A binder for this site on NrdR, an archaeal transcriptional repressor, faces a mixed chemical problem. The surface is mostly helical, with exposed hydrophobic side chains lying among acidic, basic and polar ones. Burying the former is generally favorable, whereas the latter pay a price for losing water unless they find a new partner.

The target sequence: MQCPYCDSQSSKVIDSRDTGGNVRRRRECSECERRFTTYETAEKLDIKIIKSDGTEEQFDENKIIEGVTRAAEKTSLTDSEIEEVVDEAKKSVRGEKEIRSKEIGEAVKKALKKRDEVAYMRFASVYDSFDDAESFLREAEQLQKN

The starting minibinder, 73 residues long: GLSRARAARIARKYYELFKTEDANEVIPRLVRELVSYARSPEERRRAGYALMAVLAALITNSREDLERRLAKI

Folding the sequences together gives this model.
Amino acid sequence: MQCPYCDSQSSKVIDSRDTGGNVRRRRECSECERRFTTYETAEKLDIKIIKSDGTEEQFDENKIIEGVTRAAEKTSLTDSEIEEVVDEAKKSVRGEKEIRSKEIGEAVKKALKKRDEVAYMRFASVYDSFDDAESFLREAEQLQKN
Amino acid sequence: GLSRARAARIARKYYELFKTEDANEVIPRLVRELVSYARSPEERRRAGYALMAVLAALITNSREDLERRLAKI
Repeated sequence: MQCPYCDSQSSKVIDSRDTGGNVRRRRECSECERRFTTYETAEKLDIKIIKSDGTEEQFDENKIIEGVTRAAEKTSLTDSEIEEVVDEAKKSVRGEKEIRSKEIGEAVKKALKKRDEVAYMRFASVYDSFDDAESFLREAEQLQKN
Repeated sequence: GLSRARAARIARKYYELFKTEDANEVIPRLVRELVSYARSPEERRRAGYALMAVLAALITNSREDLERRLAKI
């Protein structure tokens, strides 16, 4: 936690209170000894997802976690790497009010491709159109050459 | 060549192999087998569709989903 006065990354919690859905913490900076207050709340991204069939749903990071986890089954990806993929996808859409499900899919694909090409290909198979079939095959053929 | 029937048969075989084998080993084998029969641009496109069908059905964990996707190749 960065101190707002001196930018030290070191502080200690001296008091905590539950304030109706948030946790209010009083902190003391380890370097400048000034005190400051922080609030913790559960992250909820308030984003409307437009699916390919035109239906709408609320963003739910658990659906992303489930999809990435299934794509990573029987691969070398660790739970920590799966968490990193999900976090990168969330970061890419944070601040949006409304997005298409394909935009979420592209963000996840980008994060997976950096880490494991098999998981990437499994996940990508959900979002690719008929027009991409030969391109998909060519990408899969690259798995055999590295 | 890679007929619709052959592509579907290969896809079904590998869908079952994914249940018991390492994906990093199975996917290259699936690709190699599909490509080994694909002689024309259309057959290569069919190989791509079959590959997509298997990988997508593994996400949904549904044999019914696999068959629905294979009907389109």

All structures and outcomes here are model predictions, untested by experiment. Each design is made from, and compared with, the best one so far, called the current lead.

## Design 1: F18I

Phe18, in the binder's first helix, only grazes target Lys74. Per the model, F18I probably leaves affinity about unchanged. Ile18 makes the same marginal contact, while binder Lys72 loses its packing against target Phe130. The ring seems to contribute little here, and the starting design remains the current lead.

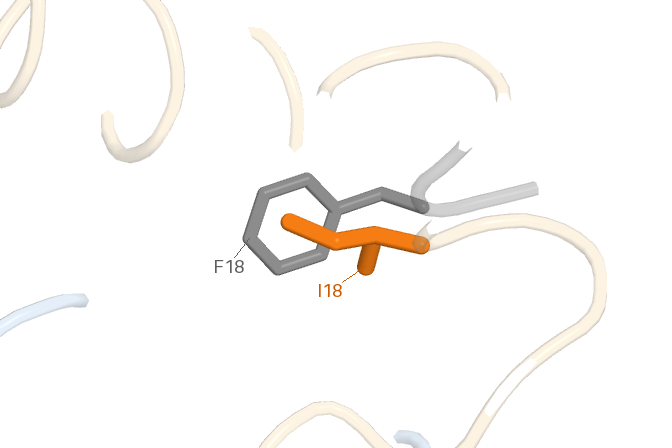
The F18I swap has no target residue near enough to draw; close-ups show the old side chain in gray, the new in orange and target residues in blue. Only one of the repeated predictions is pictured each time, with dashes for its possible hydrogen bonds; the description keeps to bonds found in a majority of the models.

## Design 2: E21Y+G48L

Binder Glu21, in a loop, brushes target Lys74, and Gly48, in binder helix 3, lightly touches target Ala133 and Leu137. As a variant of the current lead, E21Y+G48L is predicted to be a far weaker binder. No reliable bound arrangement emerges. Leucine may not fit where glycine lets the helices approach closely, but neither swap is tested alone.

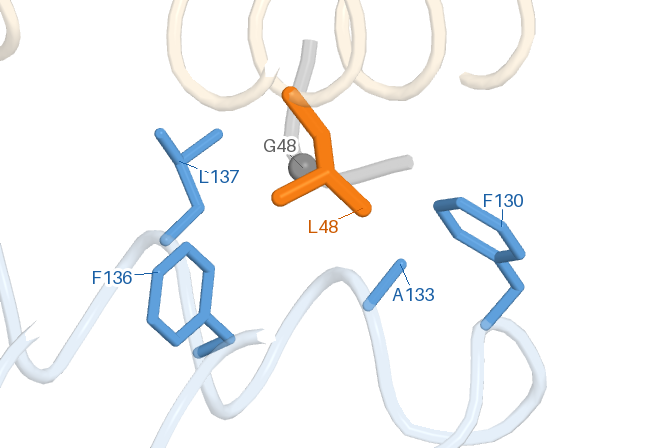
G48L is shown with target Phe130, Ala133, Phe136 and Leu137.

## Design 3: N24D

Asn24, in binder helix 2, sits just within reach of target Ser76, Asp116 and Val118. The N24D variant's predicted affinity stays about level with the current lead. Asp24 puts a negative charge near target Asp116, a repulsion that water may soften. The swap is not kept.

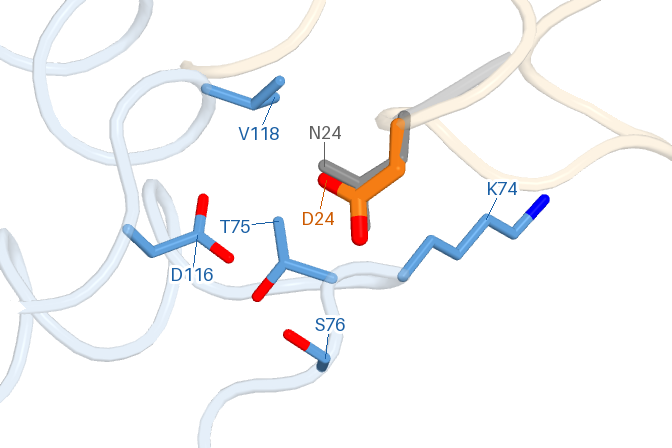
N24D appears beside target Ser76, Asp116 and Val118.

## Design 4: F18Y

F18Y adds a hydroxyl to binder Phe18, the ring that grazes target Lys74. As a result, computed affinity is neither appreciably gained nor lost. Tyr18 brushes target Arg122 instead. Binder Arg44 picks up target Glu134, while binder Ile59 and Lys72 lose target Val126 and Phe130, respectively. Both swaps at position 18 suggest a peripheral role, and phenylalanine stays.

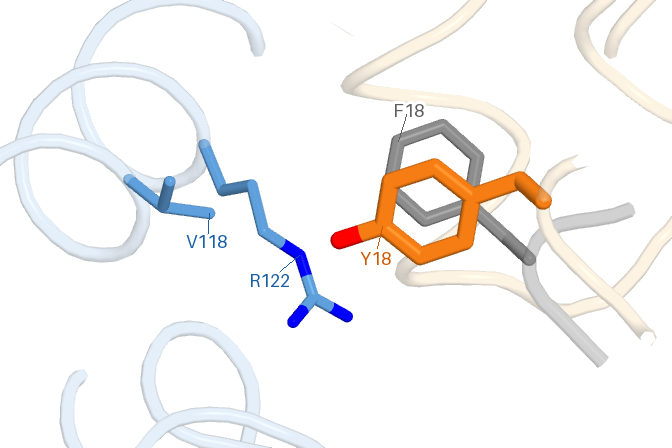
F18Y is drawn with target Val118 and Arg122.

## Design 5: L51R

Leu51, in binder helix 3, rests against target Phe136. Per the model, L51R probably lowers affinity sharply. The binder can no longer be placed with confidence. The likely cause is that arginine brings a long, charged side chain into a hydrophobic contact that offers little compensation for shedding water.

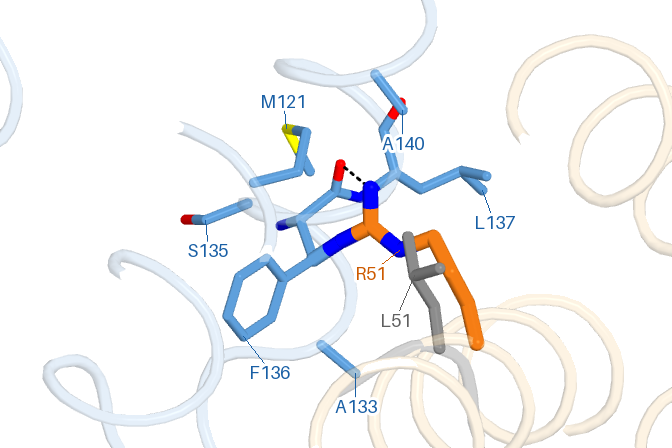
L51R is shown among target Met121, Ala133, Phe136, Leu137 and Ala140.

## Design 6: L55T

One helical turn along, binder Leu55 lies against target Met121, Arg122 and Phe136. L55T is predicted to bind about as well as the current lead. Thr55 retains only Arg122 of those partners but hydrogen-bonds to target Ser125, and binder Asn24 settles against target Val118. These gains may offset the lost packing. Leucine stays.

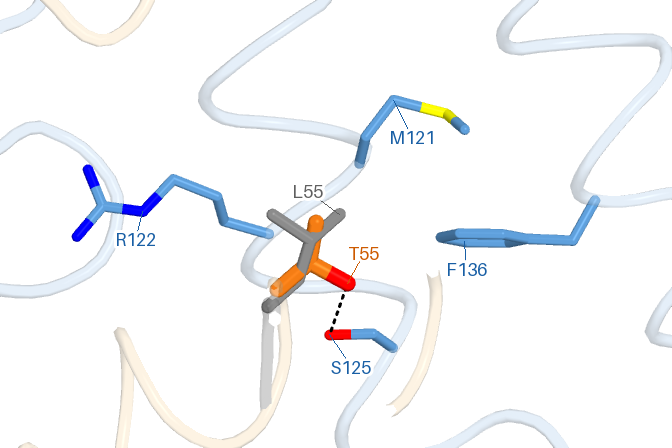
L55T appears with target Met121, Arg122, Ser125 and Phe136.

## Design 7: V35E

Val35, in binder helix 2, contacts target Leu137 and Glu141. The V35E variant's computed affinity stays roughly level with the current lead. Glu35 still meets Glu141 despite their like charges, but loses Leu137, and binder Lys72 leaves target Phe130. The carboxylate may be exposed enough to remain hydrated. Valine is retained.

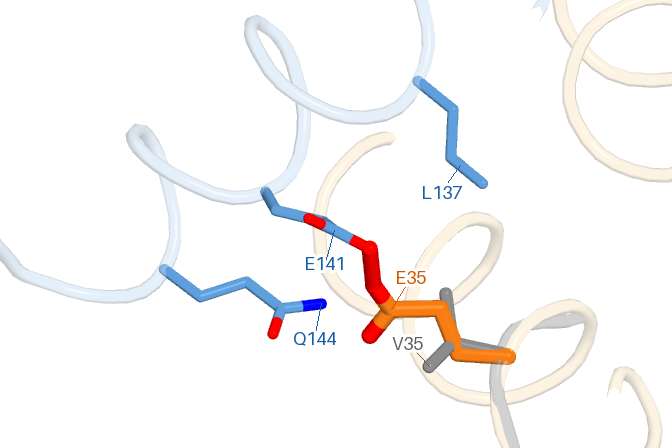
V35E is drawn beside target Leu137, Glu141 and Gln144.

## Design 8: Y49Q

Tyr49, in binder helix 3, leans on target Phe130 and Ala133 and hydrogen-bonds to the Phe130 backbone. As a result of Y49Q, predicted affinity is gained, and this design becomes the current lead. Gln49 keeps both packing partners without the hydrogen bond, and the backbone bond from binder Lys19 to target Lys74 also disappears. The contacts do not explain the improvement, though a slimmer side chain may fit more easily.

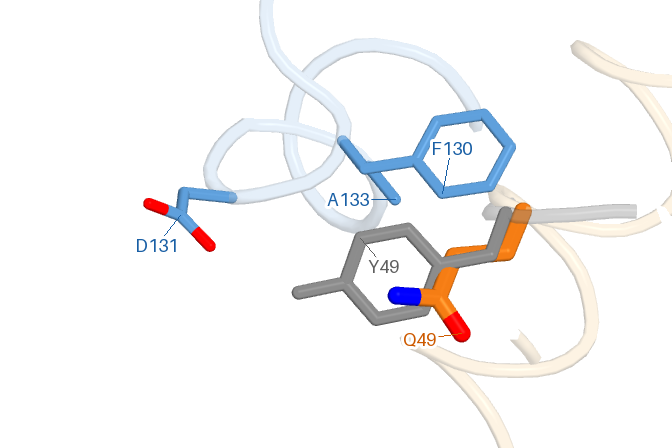
Y49Q is shown with target Phe130, Asp131 and Ala133.

## Design 9: L51R with Gln49

L51R is now made in the new lead, where binder Leu51 still rests on target Phe136. The model predicts a steep fall in affinity. Again it finds no dependable complex, which strengthens the inference that this hydrophobic spot cannot accommodate arginine's charge or length.

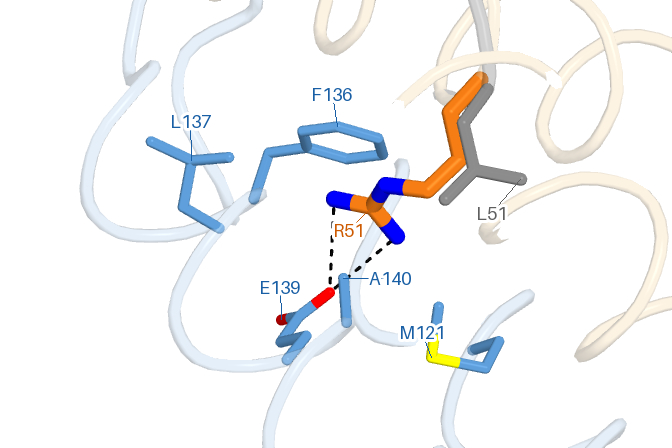
L51R appears among target Met121, Phe136, Leu137, Glu139 and Ala140.

## Design 10: K72R

Lys72, in binder helix 4, now only skims target Phe130. As a variant of the current lead, K72R is expected to be about equally effective. Arg72 and its binder neighbor Ile73 both pack against Phe130, but contacts this near the chain's end may be too mobile to matter. Lysine stays.

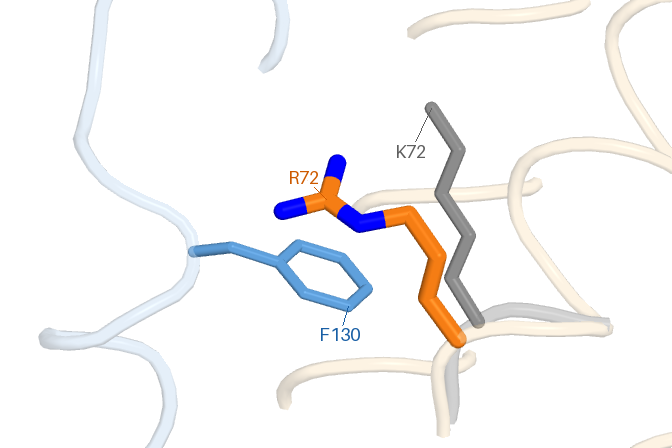
K72R is drawn next to target Phe130.

## Design 11: V35W

V35W puts a large indole where binder Val35 meets target Leu137 and Glu141. The variant's predicted affinity sinks far below the current lead, and its placement on the target becomes uncertain. Since flexible glutamate is tolerated here, rigid bulk is the likely problem.

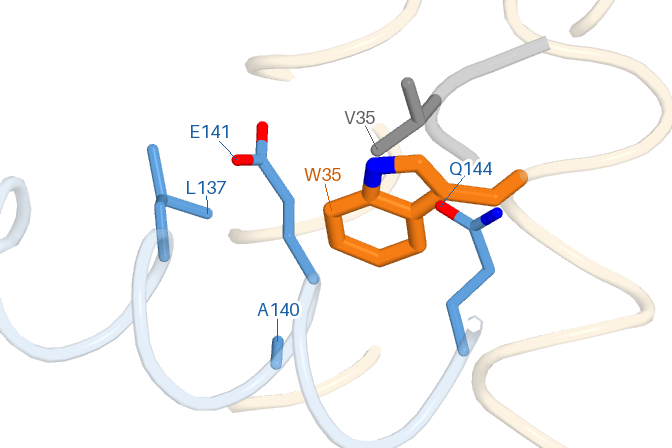
V35W is shown with target Leu137, Ala140, Glu141 and Gln144.

## Design 12: R32E

Arg32, in binder helix 2, makes glancing contact with target Gln144. With R32E, modelled affinity is essentially neither gained nor lost. Glu32 touches Gln144 just as lightly, and indifference to a charge reversal suggests a side chain facing mostly water. The lead is unchanged.

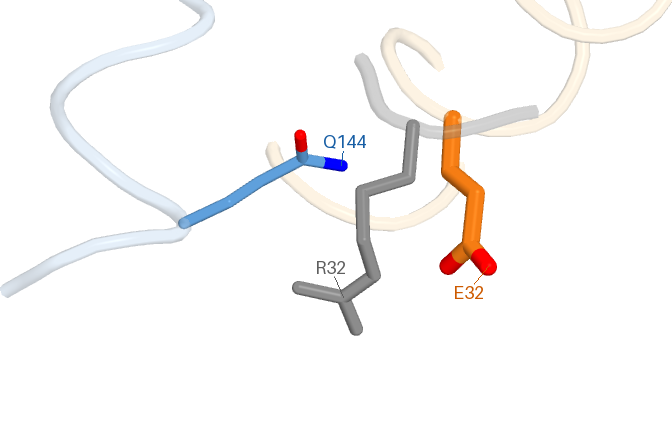
R32E appears beside target Gln144.

## Design 13: N24R

In the current lead, binder Asn24 lies against target Val118. Per the model, N24R probably boosts affinity greatly, and it is carried forward with Y49Q. Arg24 keeps the Val118 contact and hydrogen-bonds to target Ser76. Its positive charge may also suit nearby target Asp116, although no salt bridge is seen, and the neutral outcome of N24D argues against charge as the whole explanation.

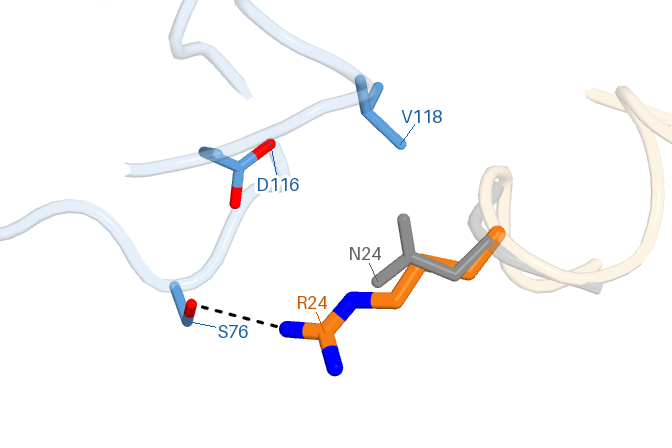
N24R is drawn with target Ser76, Asp116 and Val118.

## Design 14: I27F+P28L

In binder helix 2, Ile27 contacts target Val118 and Pro28 contacts target Gln144. I27F+P28L is predicted to be a stronger binder than the current lead, and both swaps are kept. Phe27 spans target Val118, Met121, Ala140 and Leu143, while Leu28 holds Gln144 and adds a backbone hydrogen bond to it. Binder Ala23 now nestles against target Lys74 and Thr75, bonding backbone to backbone with Lys74, and binder Lys72 loses contact with target Phe130. The ring's broader hydrophobic coverage is a plausible cause, but replacing proline could also adjust the helix, so the credit belongs to the pair.

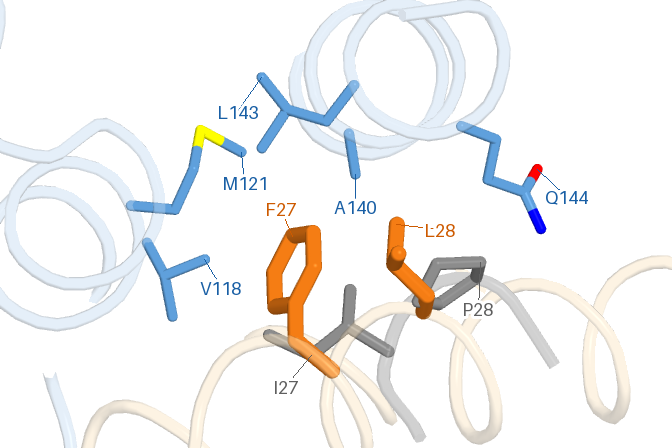
I27F+P28L is shown with target Val118, Met121, Ala140, Leu143 and Gln144.

## Design 15: L28V

Binder Leu28 engages target Gln144 through packing and a backbone hydrogen bond. The L28V variant's predicted affinity stays close to that of the current lead. Val28 keeps the packing but not the bond, and binder Lys72 regains target Phe130. Leucine stays, though it seems dispensable; whether removing proline matters remains untested.

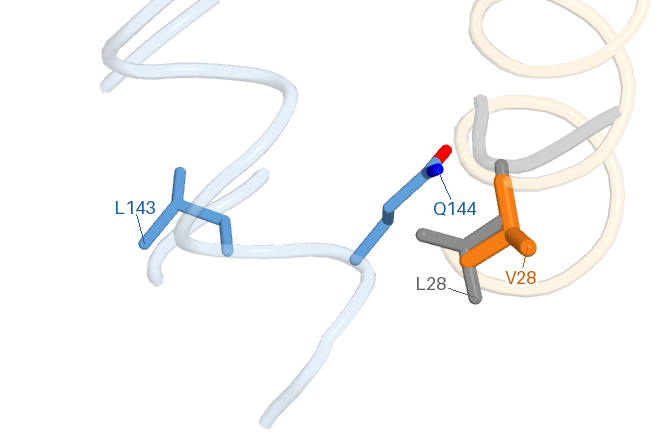
L28V appears with target Leu143 and Gln144.

## Design 16: A23W

Ala23, in binder helix 2, sits against target Lys74 and Thr75, its backbone bonded to that of Lys74. As a result of A23W, much predicted affinity is lost. Trp23 reaches target Lys74, Val118 and Arg122 but gives up the bond. Although binder Val31 gains target Ala140, binder Phe27, Leu55 and Ala56 lose their packing with target Val118, Arg122 and Ser125, respectively. The indole probably acts as a wedge, displacing established contacts.

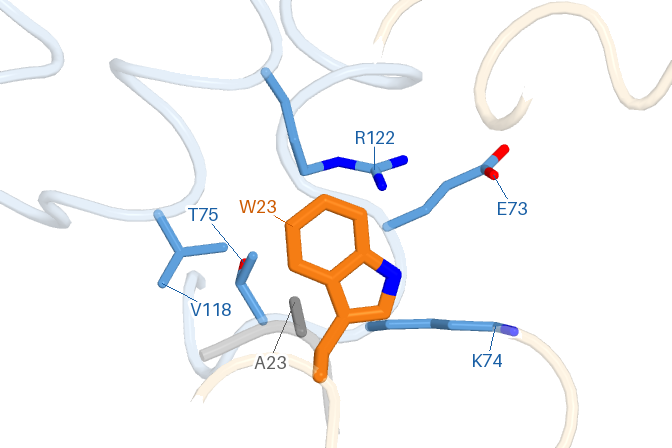
A23W is drawn among target Glu73, Lys74, Thr75, Val118 and Arg122.

## Design 17: R32T

R32T replaces binder Arg32, which just reaches target Gln144, with a short polar residue. Per the model, it probably makes little difference to affinity. Thr32 hydrogen-bonds to Gln144, but an exposed bond may merely replace one with water. Arginine stays.

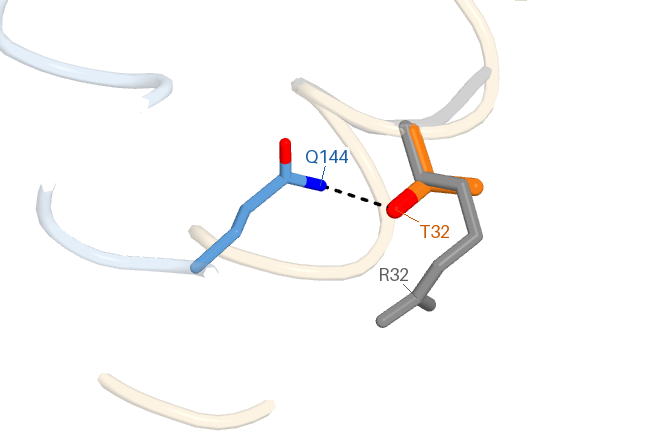
R32T is shown next to target Gln144.

## Design 18: L55Y

L55Y places a phenol where binder Leu55 meets target Met121, Arg122 and Phe136. The variant is predicted to bind far more weakly than the current lead. Tyr55 keeps all three partners, binder Lys19 gains a backbone hydrogen bond to target Lys74, and binder Met52 reaches target Ser129. However, binder Ala23, Arg24 and Ala56 lose their packing with target Thr75, Val118 and Ser125, respectively. Given that smaller threonine is tolerated, the ring probably props the surfaces apart.

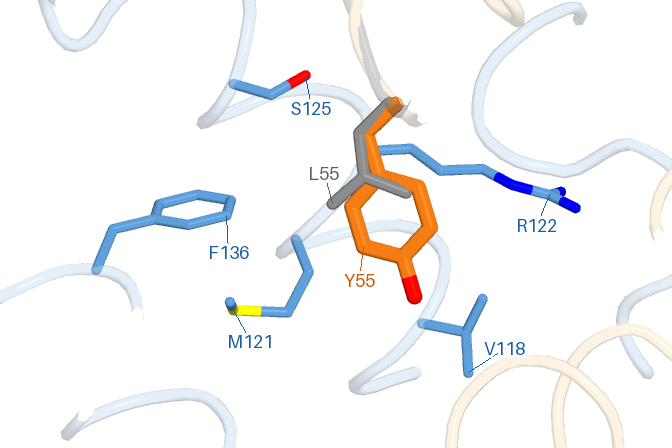
L55Y appears with target Val118, Met121, Arg122, Ser125 and Phe136.

## What the predictions favor

The best overall is design 14, which carries N24R+I27F+P28L+Y49Q and is predicted to bind far better than the start, with a confidently modelled interface.

Its sequence: GLSRARAARIARKYYELFKTEDAREVFLRLVRELVSYARSPEERRRAGQALMAVLAALITNSREDLERRLAKI

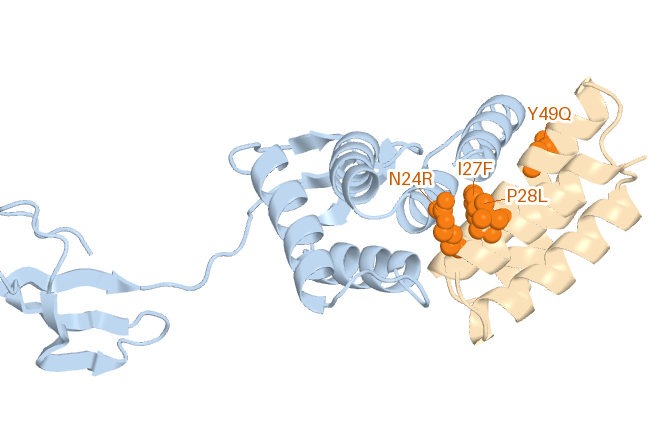
The whole final complex shows the target in pale blue and the binder in pale orange, with side chains that differ from the start as orange spheres.

The predictions favor a hydrophobic center supplied by binder helices 2 and 3. An aromatic ring at binder position 27, tested alongside replacement of Pro28, covers target Val118, Met121, Ala140 and Leu143. Binder Leu51, Met52 and Leu55 gather around target Phe136, and binder Ile59 meets target Arg70, Ala71, Arg122 and Val126. Positions 52 and 59 are never varied, so their importance is inferred from contacts alone.

Around that center, the model prefers glutamine to tyrosine at binder position 49, beside target Phe130, and strongly prefers arginine at 24, against target Val118. That arginine's hydrogen bond to target Ser76 is absent from the final model, so it may not be the source of the benefit. Binder positions 18, 32 and 72 accept the swaps tried, and 28 takes leucine or valine.

The predictions disfavor arginine at binder position 51 and large aromatics at 23, 35 and 55, where alanine, valine and leucine fit well. Keeping binder Gly48 is prudent, though the evidence comes from a double swap. Above all, they favor side chains sized to the available space, with charge kept away from target Phe136.